User: The target is a cyclodeaminase/cyclohydrolase domain-containing protein from Planctomycetota.

Target sequence: MRQNTLEQFCEKLSAKTPTPGGGSVAALSGALACSLGSMVARFSKDDSTAERWDKRRNRFLDLILEDSQAYDGVSAVFKLAKEDPARPGRMQEALLKAAQPPAEGLRLIASFIAELAEFAPKAKGSVASDLAVSAYQSEAAGRGFLLNVRANTSMLKDKAVGAPLEAEAAKNLEALLAGTKRVREVVNG

Starting nanobody, numbered sequentially along the chain: QVQLQESGGGLVQAGGSLRLSCAASGGTSSLLAMGWFRQAPGKEREFVAASLKYKGMTYYADSVRGRFTISRDNAKNTVYLEMNSLKPEDTAVYYCAAATDFDYDVEDEENYDFWGQGTQVTVSS

This is the structural model for those sequences.
């Protein structure tokens, strides 16, 4: 997936197959947001910030695969027909594990947008619109990650197990939306 | 109480197609899975296909993979089974089943809490 051309990824995404799906798209949006940030930082002669955001971009690219792996992990439990004494809890474990990559993605994009908002006042004016595009991509990523967290945690029998992760994700989305607003205000103002 | 109503069964020539429907009513927002089982005369009831609420996952018995397609309309709480390239060995009573609590083993009928009355499918040679 990470090594696909854009056309190949879009063809796979549009096929009648379960992966890649919305979680992979959320991760790609995060990677695109960070890529635009790095470009703006380079045009603004801040290579160290650009390199930091390049590493974050690469982590988002890895999350594309981890989304598919999490799907496969849950899918495998639905087919499991073994007489293992630990079997009854495996679905709950798989769901909680599958919620972790999107929760991390939301953490990463909320942190990225906070950094982008601080950077925005010193960005070169010729690339200011790319800051706004980065902010819109960040919002798309974050909202997609929250949906994917909830897709897994909503199926947990013990709601207390998922509640901390849902609360963290909701808090990160709120911070993300505030940060995207700040970036847009700098660009427009 | 969840109630399931099948429709669409009937008589068809080998190689033909049928579409079964199963409408769920009563408390349906909590359904995690809907699927189809079948029972041929003199045989045990067997898994055919299932559709899960979780990311639209679908599962098929090996004997029907590539010929049958399960789909789910969440707005109508209805599951469909499109059966193509039908064979005489597909002759059975087809039962719709649904589950509100579903940990594992989509093919195990004991995981399904609600059952329809069944609809007959007969495939003549």
């Amino acid at each position: 997936m990470r090594q696909n051309t854009l056309e190949q990824f879009c063809e796979k995404l549009s096929a009648k197959t379960p992966t890649p799906g919305g979680g992979s798209v959320a991760a790609l949006s995060g990677a695109l947001a960070c890529s635009l940030g790095s470009m703006v930082a380079r045009f603004s002669k801040d290579d160290s910030t650009a390199e930091r955001w390049d590493k974050r971009r690469n982590r988002f690219l890895d999350l594309i695969l981890e989304d598919s792996q999490a799907y496969d992990g849950v899918s495998a439990v639905f087919k499991l027909a073994k007489e293992d004494p630990a079997r009854p809890g495996r679905m709950q474990e798989a769901l909680l594990k599958a919620a972790q990559p999107p929760a991390e993605g939301l953490r990463l994009i909320a942190s990225f947008i906070a950094e982008l908002a601080e950077f925005a006042p010193k960005a070169k004016g010729s690339v200011a619109s790319d800051l706004a595009v980065s902010a819109y991509q960040s919002e798309a990523a974050g909202r997609g990650f929250l949906l994917n967290v909830r897709a897994n945690t909503s199926m947990l029998k013990d709601k207390a197990v998922g509640a901390p992760l849902e609360a963290e994700a909701a808090k990160n989305l709120e911070a993300l939306l505030a940060g995207t607003k700040r970036v847009r205000e700098v660009v427009n103002g | 109480q969840v109630q399931l109503q099948e429709s669409g069964g009937g008589l068809v020539q080998a190689g033909g197609s049928l579409r079964l429907s199963c409408a769920a009513s009563g408390g349906t927002s909590s359904l995690l899975a809907m699927g189809w089982f079948r029972q041929a005369p003199g045989k045990e009831r067997e898994f055919v296909a299932a559709s899960l609420k979780y990311k639209g996952m679908t599962y098929y018995a090996d004997s029907v993979r590539g010929r049958f397609t399960i789909s789910r309309d969440n707005a109508k709480n209805t599951v469909y089974l499109e059966m193509n390239s039908l064979k005489p060995e597909d002759t059975a009573v087809y039962y719709c089943a649904a589950a509100t609590d579903f940990d594992y083993d989509v093919e195990d009928e004991e995981n399904y809490d609600f059952w329809g009355q069944g609809t007959q499918v007969t495939v003549s040679s």

Expert: Every gain, loss or lack of change described here, like every structure, is computed rather than measured.

User: Nanobody Asp105, in CDR3, rests against target Ala81 and shares a backbone hydrogen bond with Phe78. Would D105G be a predicted gain or loss for binding?

Expert: A predicted gain, so this mutant becomes the template for further substitutions. Gly105 only grazes target Val77, Phe78 and Leu80, but nanobody Tyr54 now reaches Phe78 and nanobody Asp108 forms a salt bridge with target Arg87. Glycine's flexibility may let the loop settle better, although hydrogen bonds to target Ser75 are lost.

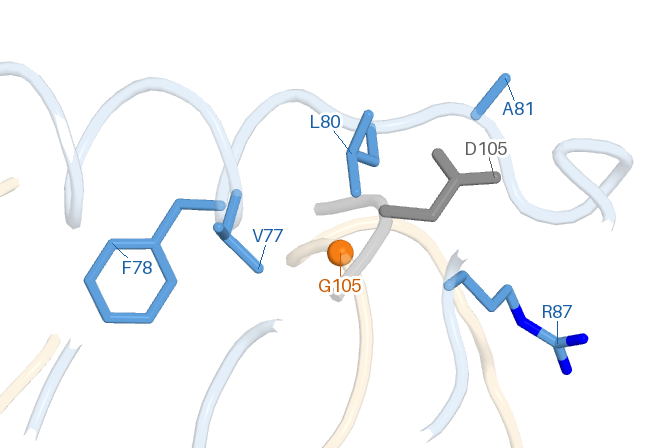
D105G near target Val77, Phe78, Leu80 and Ala81, with the old side chain gray, the new orange and target residues blue. Each close-up shows one of several predicted models, with close polar atoms joined by dashes; the description keeps to bonds found in a majority of the models.

User: Tyr54 in CDR2 contacts target Val74, Phe78, Leu95, Ala151 and Met155 and hydrogen-bonds to Asn152, while Glu110 in CDR3 pairs with target Arg87. Is it true that Y54W+E110D would leave predicted binding unaffected?

Expert: Yes, essentially unaffected, and the template stays. Trp54 keeps the hydrogen bond and trades target Leu95 and Ala151 for Tyr71, while Asp110 keeps the salt bridge. Both substitutions probably preserve the chemistry that matters.

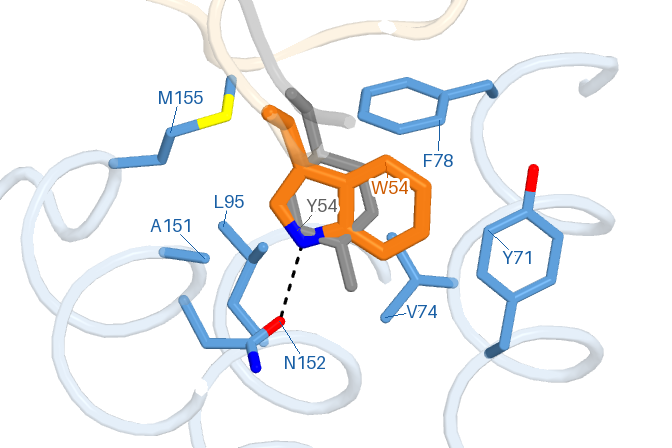
Y54W among target Tyr71, Val74, Phe78, Asn152 and Met155.

User: Lys55 in CDR2 lies against target Tyr71 and hydrogen-bonds to Asn148, and Tyr104 in CDR3 touches target Arg87 and Pro88. If K55V+Y104D were the only difference from the template, would predicted binding remain the same?

Expert: No, it is predicted to decrease sharply. No reliable bound arrangement emerges. Losing lysine's reach, tyrosine's ring or both could be responsible.

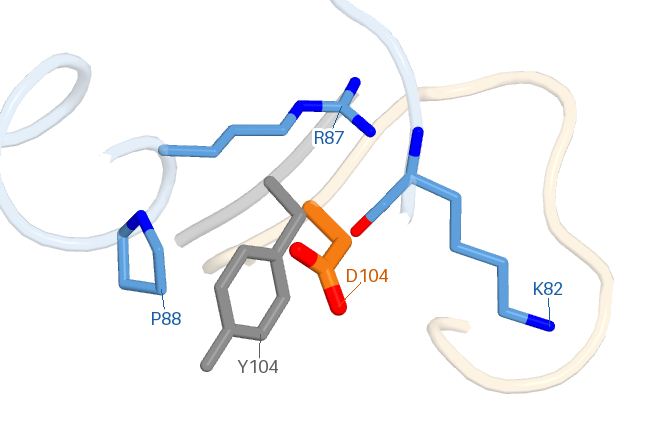
Y104D beside target Lys82, Arg87 and Pro88.

User: Leu52 in CDR2 touches target Phe78, and Asp103 in CDR3 bonds with target Gln92 and Lys157. So if I introduce L52M+D103P, does modelled binding go down?

Expert: Yes, modelled binding drops steeply, and the nanobody cannot be placed with confidence. Proline removes the charge that paired with Lys157 and may distort the loop, though the methionine could also contribute.

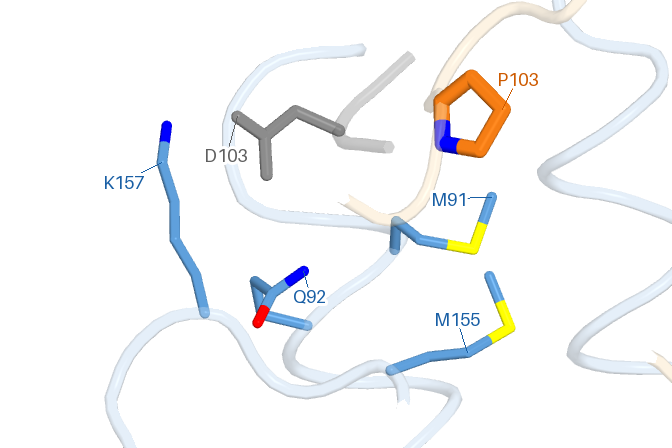
D103P laid onto the template's pose, near target Met91, Gln92 and Lys157.

User: Nanobody Tyr54 sits among target Val74, Leu95 and Met155 while bonding to Asn152. Describe the predicted binding consequence of Y54S.

Expert: Decline. The predicted loss is large, leaving no trustworthy complex. Since tryptophan is tolerated here and serine is not, this hydrophobic patch seems to need a bulky ring that a small hydroxyl side chain cannot replace.

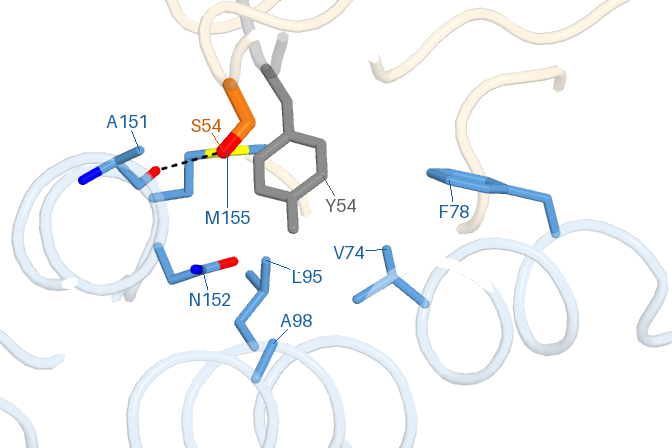
Y54S among target Val74, Leu95, Asn152 and Met155.

User: Nanobody Tyr104 leans on target Arg87 and Pro88. Would Y104I be a gain or a loss for computed binding?

Expert: A computed loss. Ile104 keeps Arg87 but misses Pro88, and nanobody Glu110 loses its salt bridge. A shorter, branched side chain apparently covers this surface less well than tyrosine.

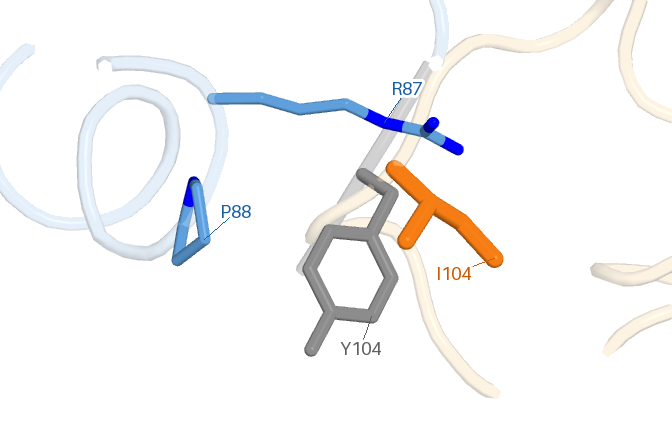
Y104I against target Arg87 and Pro88.

User: Leu32 in CDR1 touches target Met155. Is it true that L32F would leave predicted binding unaffected?

Expert: No, predicted binding would drop. Phe32 keeps Met155 and adds target Phe78, but nanobody Tyr54 loses Phe78 and nanobody Asp103 loses its bond to target Gln92. The larger ring may unsettle its neighbours.

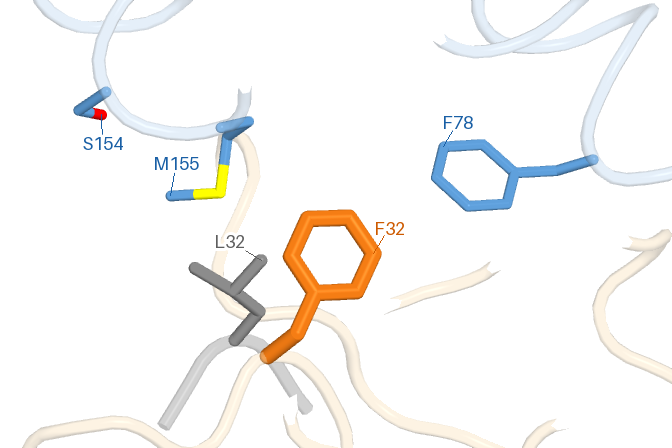
L32F near target Phe78, Ser154 and Met155.

User: Met57 in CDR2 spans target Tyr71, Ser75 and Phe78, and nanobody Tyr104 covers target Arg87 and Pro88. With M57F+Y104N as the only difference, would modelled binding remain the same?

Expert: No, a large decrease is expected, with no dependable structure to inspect. A rigid ring may fit poorly where methionine can bend, or asparagine may be too small to replace tyrosine. This mutant cannot separate the two.

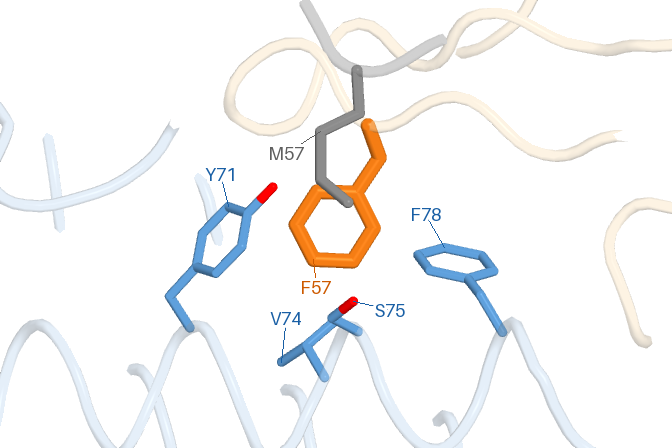
M57F beside target Tyr71, Val74, Ser75 and Phe78.

User: Nanobody Gly105 skims target Val77, Phe78 and Leu80, next to the Tyr104 contact with target Arg87 and Pro88. So if I introduce Y104Q+G105S, does predicted binding go down?

Expert: Yes, it is predicted to drop. Gln104 hydrogen-bonds to Arg87 but gives up Pro88, and Ser105 makes only glancing contacts. The new bond probably fails to repay the lost ring, the lost flexibility or both.

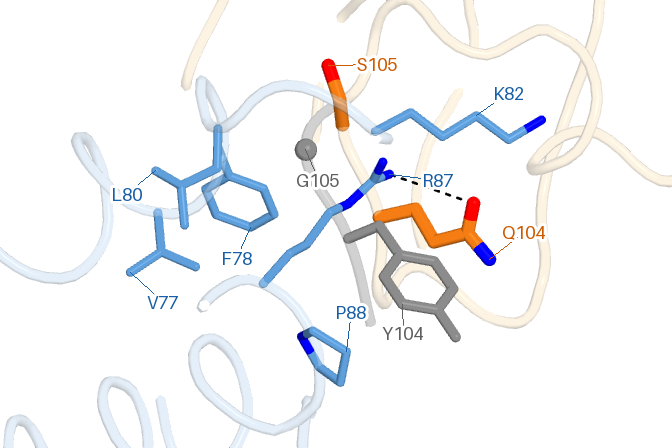
Y104Q+G105S near target Phe78, Leu80, Arg87 and Pro88.

User: In CDR3, Asp101 touches target Lys157, while Asp103 forms a salt bridge with it and bonds to target Gln92. What is the predicted effect of D101T+D103T?

Expert: Decline. It is a severe one, and the bound position becomes uncertain. Removing both negative charges plausibly leaves Lys157 without a partner.

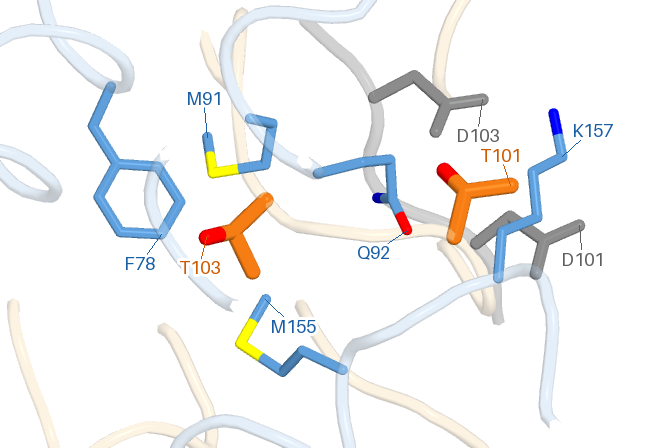
D101T+D103T laid onto the template's pose, near target Met91, Gln92 and Lys157.

User: Tyr59 in CDR2 rests on target Phe78 and Lys79, and Val106 in CDR3 shares a backbone hydrogen bond with Phe78. Would Y59H+V106G be a predicted gain or loss?

Expert: A predicted gain, and both substitutions enter the template. His59 and Gly106 keep those contacts. Nanobody Ala50 now meets target Phe78, nanobody Leu52 reaches target Met155, and nanobody Lys55 pairs with target Asp67, though a few other contacts lapse. Smaller residues may allow a closer fit, but neither can be credited alone.

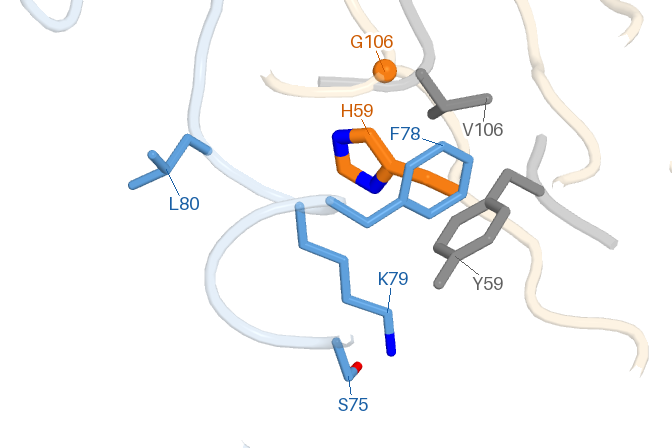
Y59H+V106G beside target Ser75, Phe78, Lys79 and Leu80.

User: Nanobody Tyr104 now touches target Pro88, and Glu107 in CDR3 contacts target Ala81 and bonds to the Lys82 backbone, close to negatively charged Glu83. Is it true that Y104Q+E107Q would leave computed binding unaffected?

Expert: No, computed binding would drop. Gln104 only brushes target Arg87, and Gln107 scarcely reaches target Phe78 and Lys79. Any relief of charge repulsion seems outweighed by the lost packing and hydrogen bond.

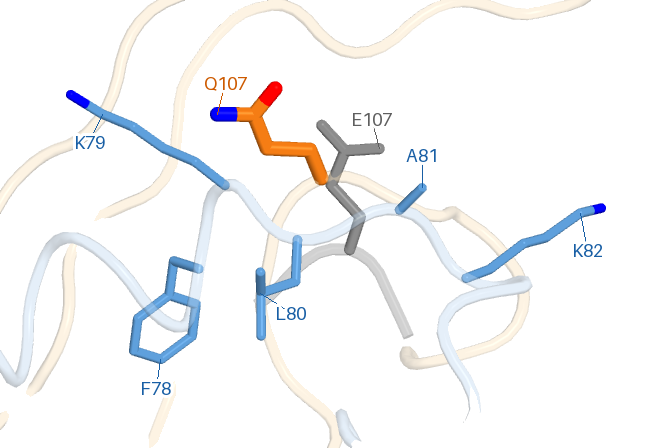
E107Q near target Phe78, Lys79, Ala81 and Lys82.

User: In CDR3, Phe102 contacts target Phe78 and Met91 and bonds through its backbone to Gln92, while nanobody Asn111 has no steady partner. If F102L+N111F were the only difference, would predicted binding remain the same?

Expert: No, it is predicted to increase, making this the new template. The nanobody shifts, with Leu102 nestling against target Met91, Leu95 and Met155 and Phe111 taking up Phe78. Nanobody Asp101 gains a salt bridge to target Lys157. The two substitutions may share out the hydrophobic surface more effectively, though their separate effects are unknown.

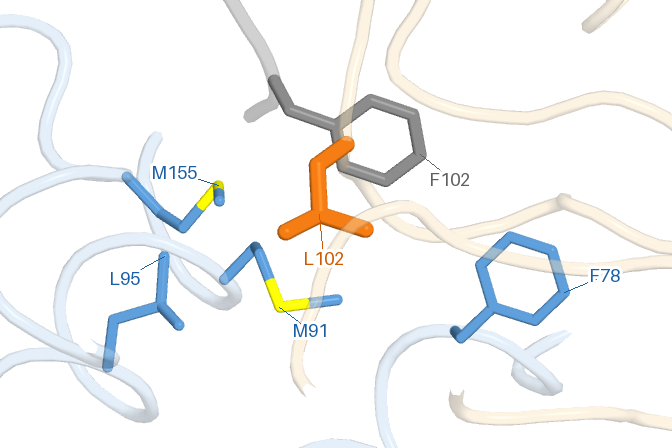
F102L among target Phe78, Met91, Leu95 and Met155.

User: Nanobody Lys55 still lies along target Tyr71 and bonds to Asn148. So if I introduce K55L, does modelled binding go down?

Expert: Yes, modelled binding drops. Leu55 touches target Tyr71 and Ala151, but its side chain cannot hydrogen-bond to Asn148. Lysine probably suits this spot by combining a greasy stem with a polar tip.

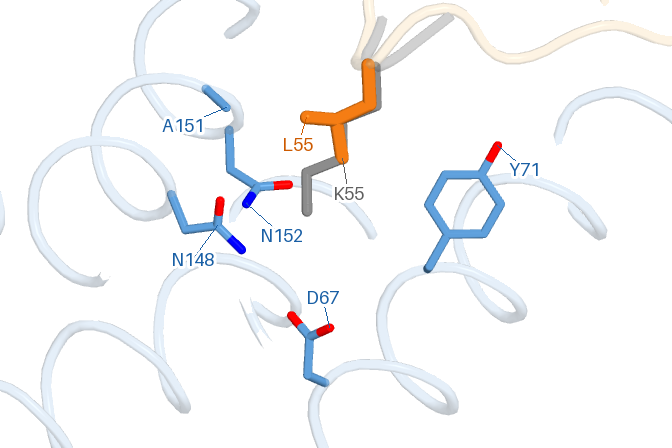
K55L near target Tyr71, Asn148 and Ala151.

User: Nanobody Tyr104 now sits against target Val77, Leu80 and Lys82, and nanobody Glu110 grazes Lys82. Describe the predicted consequence of Y104F+E110S.

Expert: Decline. Phe104 leaves that patch and only skims target Arg87, while Ser110 stays marginal. Nanobody Gly105 loses its backbone bonds to target Phe78 and Leu80. Tyrosine's hydroxyl may help position the loop, although no contact shows how, and E110S could contribute.

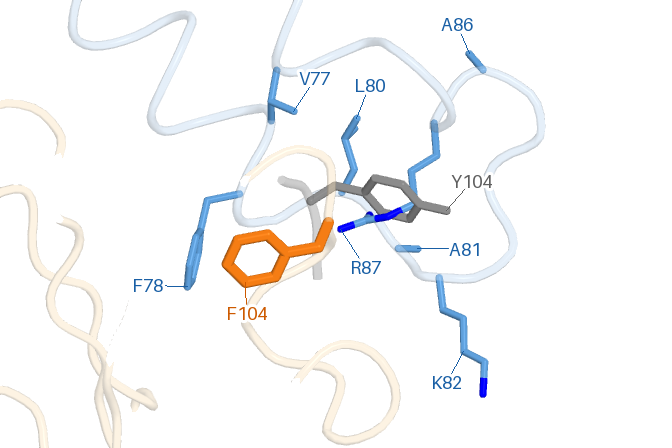
Y104F near target Val77, Leu80, Lys82 and Arg87.

User: Nanobody Lys55 holds target Tyr71 and Asn148, and nanobody Tyr104 holds target Val77, Leu80 and Lys82. Would K55L+Y104F be a gain or a loss for predicted binding?

Expert: A predicted loss. Leu55 again trades Asn148 for target Ala151, Phe104 hardly engages, and the Gly105 backbone bonds disappear. K55L is already unfavourable alone, so the share due to Y104F remains unclear.

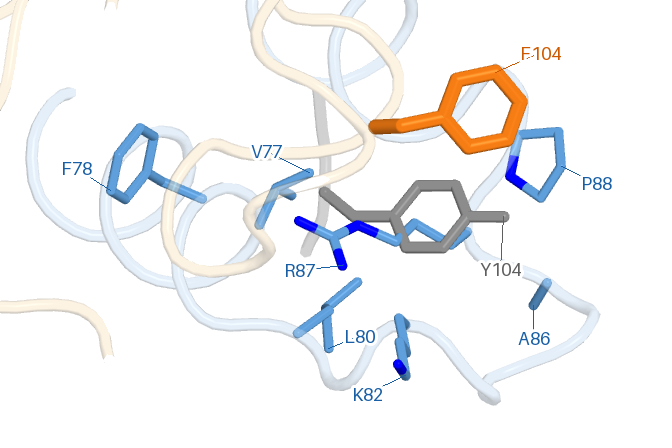
Y104F beside target Val77, Leu80, Arg87 and Pro88.

User: Which design comes out best overall?

Expert: The template carrying Y59H+F102L+D105G+V106G+N111F, which is predicted to bind far better than the start and has a confidently modelled interface.

Final sequence: QVQLQESGGGLVQAGGSLRLSCAASGGTSSLLAMGWFRQAPGKEREFVAASLKYKGMTHYADSVRGRFTISRDNAKNTVYLEMNSLKPEDTAVYYCAAATDLDYGGEDEEFYDFWGQGTQVTVSS

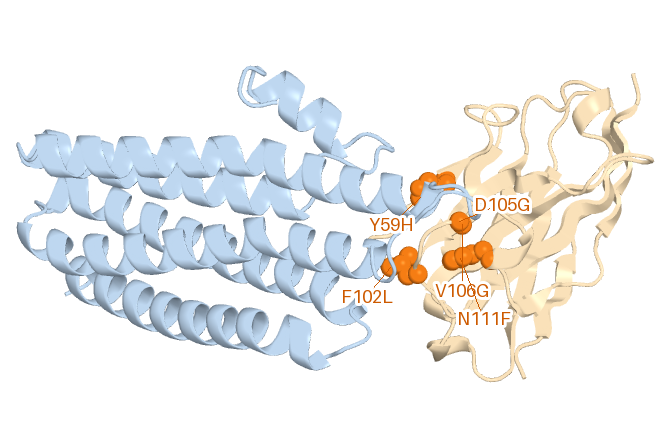
The whole final complex, with the target pale blue, the nanobody pale orange and side chains that differ from the start as orange spheres.

User: What does this target want from a binder?

Expert: The predictions favour surrounding target Phe78, here with nanobody Ala50, Leu52, His59 and Phe111, and covering the patch around target Leu95 with a large, hydrogen-bonding aromatic at position 54 and a hydrophobic residue at 102. Nanobody Lys55 and Met57 supply long, flexible side chains against target Tyr71, with lysine also bonding to Asn148.

In CDR3, they favour an aspartate facing target Lys157, tyrosine at 104, and glycines at 105 and 106, whose backbones bond to the target's. They argue against a small residue at 54, leucine at 55, phenylalanine at 32, or removing both acids at 101 and 103. Every mutant replacing Tyr104 also fares worse, although only Y104I tests that position alone.